The target is a MarR-type helix-turn-helix domain protein, from a family known for regulating bacterial transcription. Its binding site here is mostly helical, with nonpolar patches bordered by charged side chains.

Target sequence: MTTDKGWLSDAEQQAWRTHLDVSRLLMYQLERDLQPFGLTNYDYEILVNLSESPERRVRMSELADRTRQSKSRLSHQITRMEKAGLVRRESCESDKRGLFAVLTDQGWETMRGVAPHHVASVRRHFIDLLSPQALEEVQKSLATVAEHLHAVHDR

Starting 69-residue minibinder: GDDDVKRRIRILQITLRFFEKNPDDQSKKVFLKFLDKFDLTDEERELALEDYKIFKEFFKYFGNKFFRR

A model of the two together, with the target as the first chain:
């Protein structure tokens, strides 16, 4: 659809609206699939980040950057996850003002058990619906946009 | 609630332990016998079997690389 007052072509508008729709619906569905395990999408992202990091620990400031959260929002999330026994805060020995988020043994065991289910959800609701060629094009196209956005938000 | 989540996680852990302890034979038959060691309700056994199917596909594709730390 192209309108006299539109700034996007019909094809561009359809692509943009499809992207928004998929983004919202997919995140909603993945959150529902995690609910039996007591995790939000944000909780799972924290668990993955920590599990993949050396010694299962990441500086709070770096974790906030990686997860695209404000330091305050991340701090509130870590507090909730500490209460659930999944993570803990730890003082930085080389920087007395810094804090690490650290994956607990319970957090590690939870992530190990939930990860296969989460991967299955991502495959069922996204990956397996697309051909390998389509997935490659998705990666290339989104990488172009992500590169631009990183430059805009960073340095 | 919270008790339901804890029960669900326990069932996941049982299934995860099966794959860790049985590297040579992870067939459904061996898994079902493994489950007999636990006092699971019929509903819990069905959840465990569902987890088994997902874990078997996951480990077939990725192995234990995800958990090697």
């Amino acid at each position: 659809m192209t309108t006299d007052k539109g700034w996007l072509s019909d094809a561009e508008q359809q692509a943009w609206r499809t992207h928004l729709d998929v983004s919202r619906l997919l995140m909603y569905q993945l959150e529902r699939d995690l609910q039996p395990f007591g995790l939000t999408n944000y909780d799972y992202e924290i668990l993955v980040n920590l599990s993949e990091s050396p010694e299962r620990r990441v500086r709070m400031s770096e974790l906030a950057d990686r997860t695209r959260q404000s330091k305050s929002r991340l701090s509130h999330q870590i507090t909730r996850m500490e209460k659930a026994g999944l993570v803990r805060r730890e003082s930085c020995e080389s920087d007395k003002r810094g804090l690490f988020a650290v994956l607990t043994d319970q957090g590690w065991e939870t992530m190990r058990g939930v990860a296969p289910h989460h991967v299955a959800s991502v495959r069922r609701h996204f990956i397996d619906l697309l051909s390998p060629q389509a997935l490659e094009e998705v990666q290339k196209s989104l990488a172009t946009v992500a590169e631009h956005l990183h430059a805009v938000h960073d340095r | 609630g919270d008790d339901d989540v804890k029960r669900r996680i326990r069932i996941l852990q049982i299934t995860l332990r099966f794959f860790e302890k049985n590297p040579d034979d992870q067939s459904k038959k061996v898994f079902l016998k493994f489950l007999d060691k636990f006092d699971l309700t019929d509903e819990e056994r069905e959840l465990a079997l569902e987890d088994y199917k997902i874990f078997k596909e996951f480990f077939k594709y990725f192995g234990n690389k995800f958990f090697r730390r």

All structures and changes in binding described here came from computation, not experiment.

At the start, binder helix 1 lay against target P36, F37, G113 and V114, with salt bridges from its R17 and E20 to target E109 and R112, respectively. Binder helix 3 gathered I54, F55 and F58 around target P116. Mutations always refer to the binder, and the parent is the best design up to that point.

## Design 1: L12Y, R17V

Together, L12Y and R17V were predicted to be harmless. Tyrosine kept leucine's contacts with target F37, G113 and V114, although binder I9 lost F37. Valine gave up both the salt bridge to target E109 and an unfavorable approach to target R112, effects that may have offset each other. With no gain, the parent stayed.

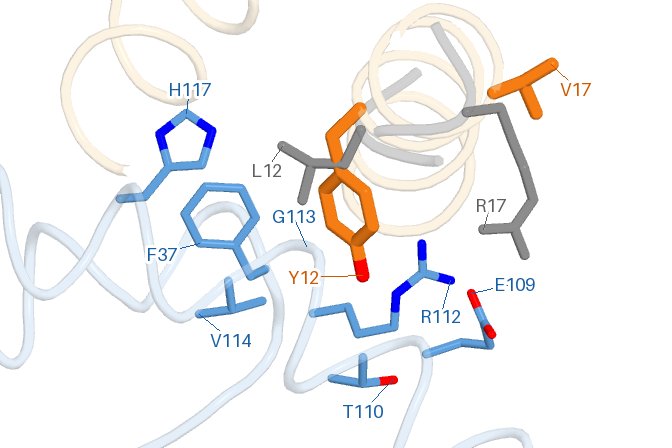
L12Y and R17V near target F37, E109 and R112, with old side chains gray, new ones orange and target residues blue. Here and below, any dashes link polar atoms that lie close in one sampled model; the discussion ignores those that don't recur across predictions.

## Design 2: Q13D, I54S, F55Y

The combination of Q13D, I54S and F55Y scored far below the parent. Aspartate replaced a hydrogen bond to the backbone of target E109 with a negative charge beside that glutamate. Serine kept target P116 but lost H117, while tyrosine added a hydrogen bond to the target G113 backbone. Repulsion and reduced packing plausibly outweighed the new bond.

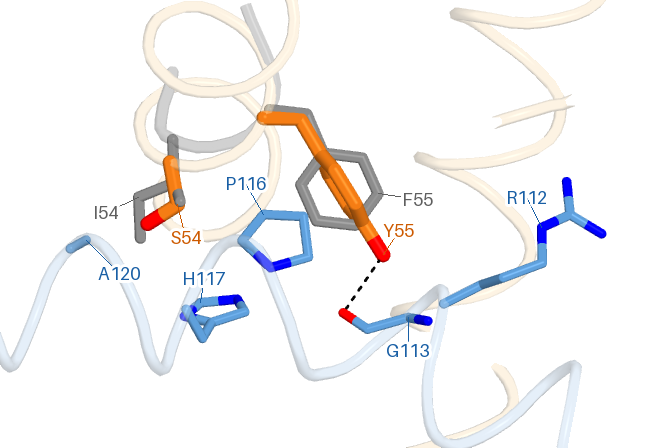
F55Y and I54S beside target G113, P116 and H117.

## Design 3: R8Y, F67Y, R69K

R8Y, F67Y and R69K were predicted to weaken binding greatly. Binder position 8 kept target P36 but lost F37, and position 69 exchanged a backbone hydrogen bond to target R56 for contact with W108. Binder Y67 gained hydrogen bonds to target R112 and packing against P116, so added contacts were no guarantee of improvement.

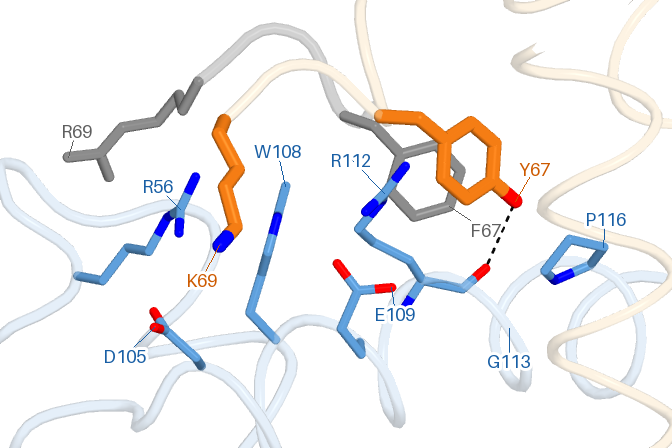
F67Y and R69K with target R56, W108, R112 and P116.

## Design 4: Q13I, F62Y

With Q13I and F62Y, the design scored above the parent and replaced it. Isoleucine traded the hydrogen bond to the target E109 backbone for packing against that residue; even glutamate offers nonpolar carbons. Binder F62 had only grazed target V119, whereas tyrosine rested against it and hydrogen-bonded to target R123. A ring tipped with a hydroxyl suits such a border between nonpolar and charged surface, though either mutation could have supplied the gain.

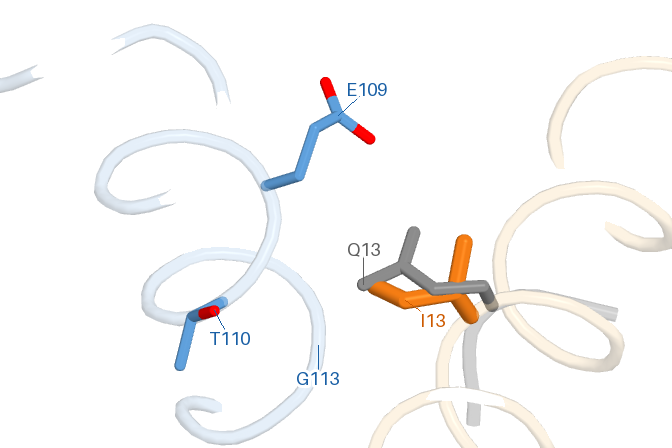
Q13I beside target E109, T110 and G113.

## Design 5: I9L, L12A, R69Q

Introducing I9L, L12A and R69Q left predicted binding about the same. Leucine retained target F37, while the small alanine lost F37 and V114 and kept G113. Binder R69 had hardly reached the target in this parent, but glutamine hydrogen-bonded to target R56 and leaned on W108, possibly compensating.

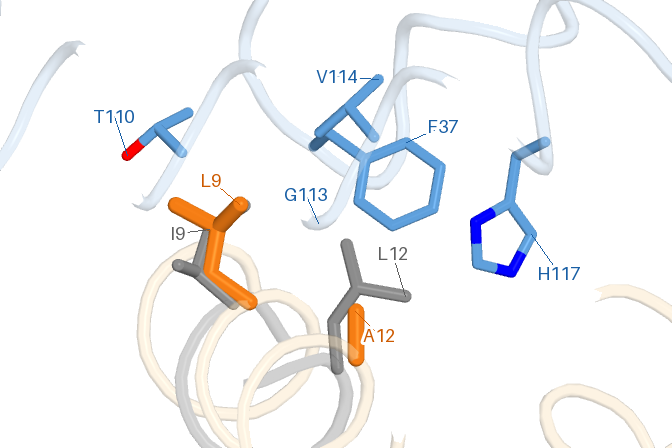
L12A and I9L near target F37, G113 and V114.

## Design 6: L16Y, R17K

The pair L16Y and R17K was predicted to be harmful. Tyrosine lay against target R112 as leucine had, and lysine preserved the salt bridge to target E109. The contacts did not explain the drop, though a bulky ring may have fitted poorly at position 16.

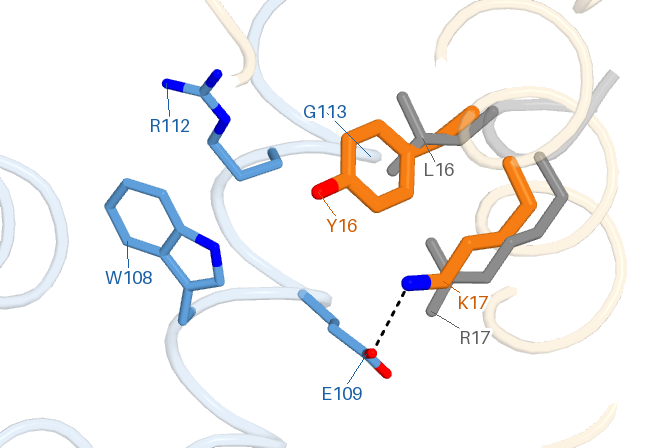
L16Y and R17K with target E109 and R112.

## Design 7: L12A, L16S, Y61R

L12A, L16S and Y61R were predicted to strengthen binding, and all were carried forward. Alanine kept only target G113, and serine largely withdrew from target R112. Meanwhile, binder I9 gained packing against target T110, and binder D51 against target H117, suggesting that smaller side chains let the helices settle differently. Arginine lay along target R123, which tyrosine had only brushed; arginines can stack despite their shared charge. No single mutation could be credited.

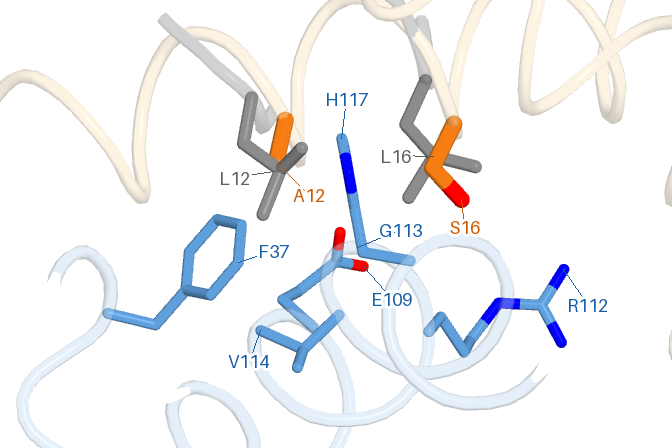
L12A and L16S near target F37, R112 and G113.

## Design 8: R8V, D51F

The design carrying R8V and D51F scored below its new parent. Valine still touched target P36 and F37. Phenylalanine also met F37, but abandoned aspartate's hydrogen bond and packing with target H117, a plausible cost. Farther along, binder F66 lost target R112 and A115, while binder F67 picked up target W108 and A115.

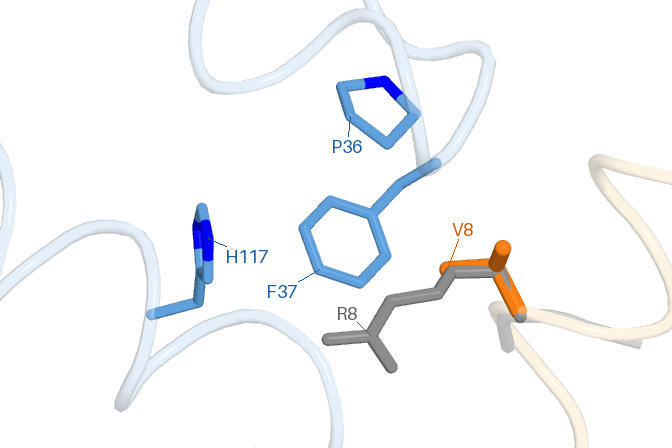
R8V beside target P36 and F37.

## Design 9: I9L, R17K, R69Q

Predicted binding hardly moved with I9L, R17K and R69Q. Leucine held target F37 but lost T110, lysine maintained the salt bridge to target E109, and position 69 still only skimmed target E52 and W108. The interface chemistry was largely conserved.

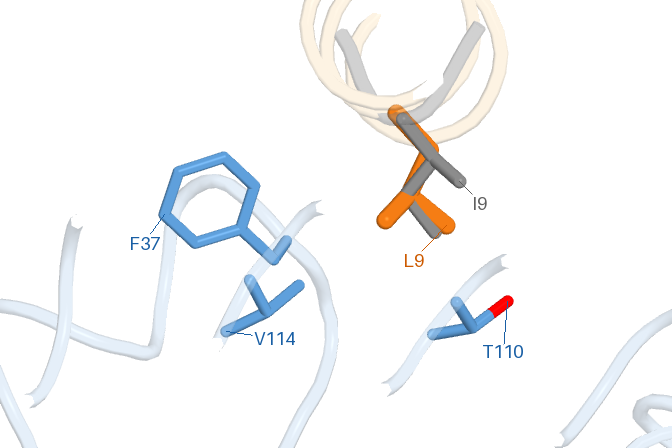
I9L with target F37, T110 and V114.

## Design 10: R61E, F66M, R69H

R61E, F66M and R69H were predicted to weaken binding. Glutamate might have been expected to pair with target R123, yet it made no lasting contact, and binder Y62 lost both target V119 and R123. Binder F66 had covered target M111, R112 and A115, whereas methionine, like the new histidine, merely grazed target W108. Lost packing along helix 3 was a likely cause.

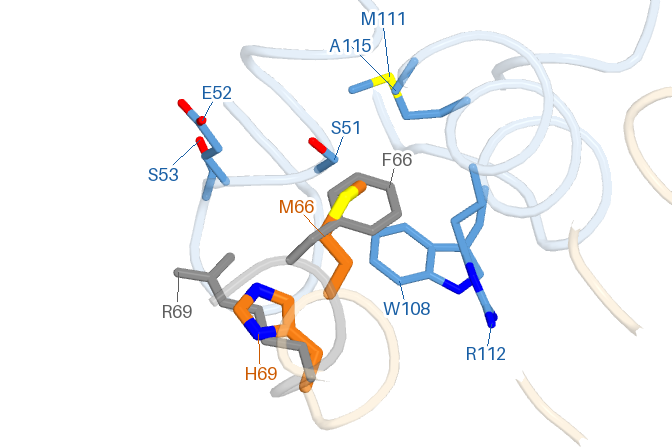
F66M and R69H near target W108, M111, R112 and A115.

## Design 11: I9L, R69Q

On their own, I9L and R69Q scored level with the parent. Leucine again lost target T110, and position 69 formed a backbone hydrogen bond to target R56. Comparison with design 9 suggested that lysine and arginine served about equally at binder position 17.

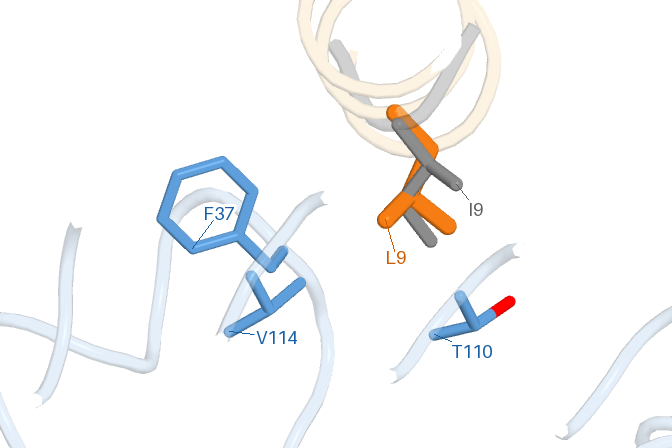
I9L beside target F37 and T110.

## Design 12: E20K, R69Q

The charge reversal E20K, paired with R69Q, was predicted to be harmless. A salt bridge to target R112 became an encounter between positive charges, while glutamine settled against target W108. The bridge probably contributed little, as is common when water competes for charged groups.

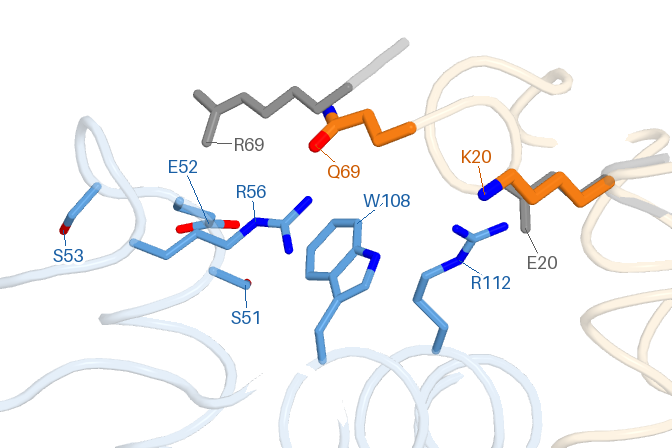
R69Q and E20K with target W108 and R112.

## Design 13: I9L, E20K

Combining I9L with E20K also made no clear difference to predicted binding. Leucine kept target T110 and lost F37, and lysine lay against target R112 despite its charge. Binder F67 moved from target R112 to P116, binder R69 engaged target W108, and binder Y62 lost its hydrogen bond to target R123. Again, the salt bridge from position 20 looked dispensable.

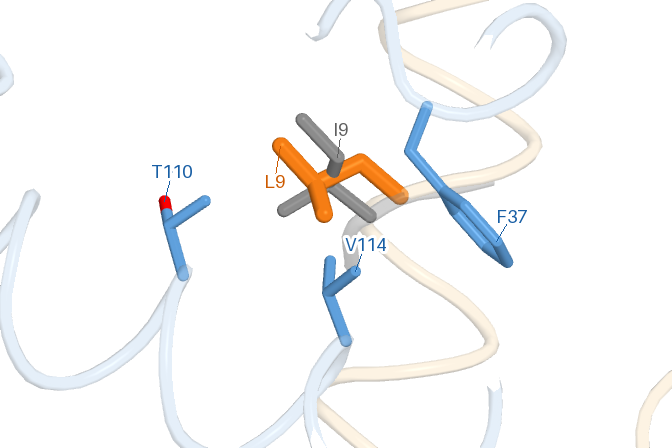
I9L near target F37, T110 and V114.

## Design 14: R7Q, K21E

R7Q with K21E scored far below the parent. Neither position had a stable target contact before or after, yet the binder shifted, and its I9, R61 and F66 lost packing against target T110, R123 and R112, respectively. Both mutations made the binder's charge more negative, which might have altered long-range electrostatics or its own fold, but the contacts did not reveal why it moved.

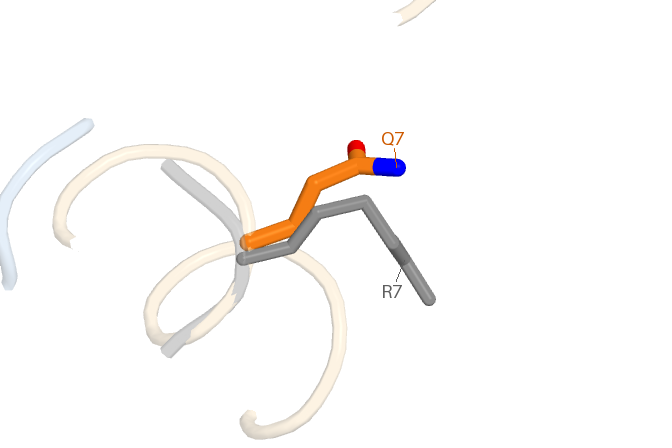
R7Q, with no target residue near enough to be drawn.

## Design 15: I9L, S27T, R69Q

The set I9L, S27T and R69Q was predicted to be neutral. Leucine preserved contact with target F37 and T110, loop position 27 stayed off the interface, and glutamine only brushed target R56. Binder Y62 again lost its hydrogen bond to target R123 without evident cost.

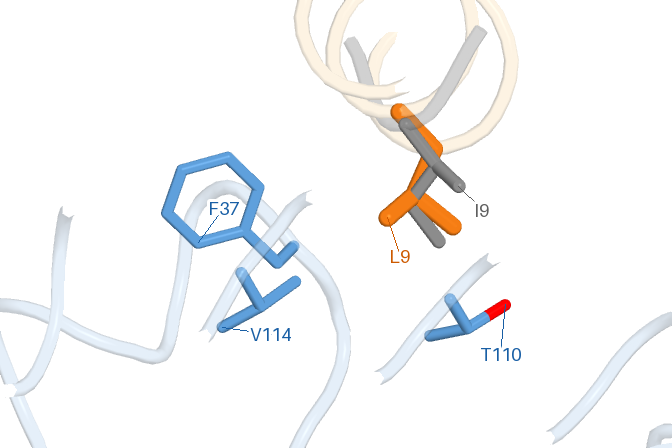
I9L alongside target F37 and T110.

## Design 16: N22H, R61Y, R68A

Together, N22H, R61Y and R68A were predicted to be harmful. Loop positions 22 and 68 had no persistent target contact in either form. Restoring tyrosine at 61 removed the packing against target R123, and binder Y62 lost its hydrogen bond there. This supported a role for binder R61, although the loop mutations could have acted indirectly.

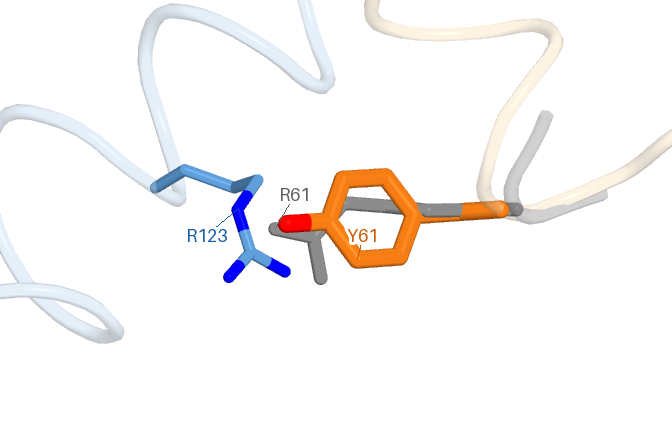
R61Y beside target R123.

## Design 17: R8H, I9M, R17F

With R8H, I9M and R17F, the design scored below the parent. Histidine retained target P36 and F37, and methionine added target V114, but phenylalanine lost the salt bridge to target E109. Binder R69 also approached the like-charged target R56. The lost bridge was an uncertain explanation, since design 1 had tolerated its removal in an earlier parent.

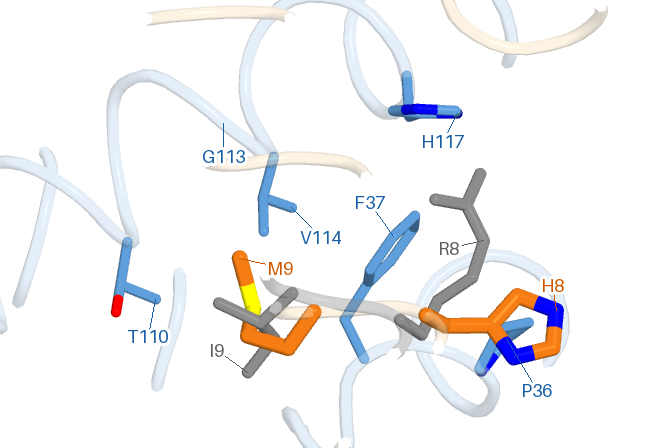
I9M and R8H near target P36, F37, T110 and V114.

## The final design and what the target favors

Design 7 was the best overall, scoring far above the start with a confidently predicted interface. It carried L12A, Q13I, L16S, Y61R and F62Y.

Final sequence: GDDDVKRRIRIAIITSRFFEKNPDDQSKKVFLKFLDKFDLTDEERELALEDYKIFKEFFKRYGNKFFRR

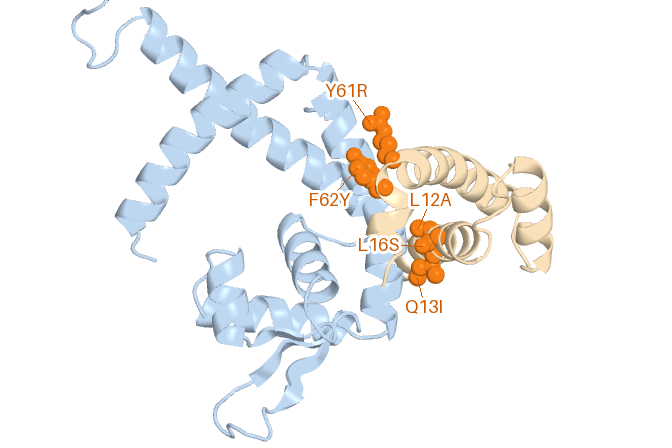
The final complex, with the target pale blue, the binder pale orange and side chains that differ from the start as orange spheres.

On binder helix 1, the predictions favored aliphatic side chains at 5 and 9 against target F37, isoleucine at 13 against target E109 and T110, and small residues at 12 and 16 near target G113. Binder R8 was worth keeping, since every design that replaced it scored lower, though always with other mutations present. Position 9 accepted leucine, 17 and 20 accepted lysine, and 69 accepted glutamine.

On helix 3, they favored hydrophobic I54, F55 and F58 around target P116, and aromatic F66 and F67 near target R112. Around these sat binder D51, hydrogen-bonded to target H117, and binder R61 and Y62 beside target R123.

The predictions argued against an acid at binder position 13, tyrosine at 16, serine at 54, replacing D51, R61 or F66, and removing the positive charges at 7 and 21 together. Each warning came from combined mutations, so the blame on any one position remained an inference.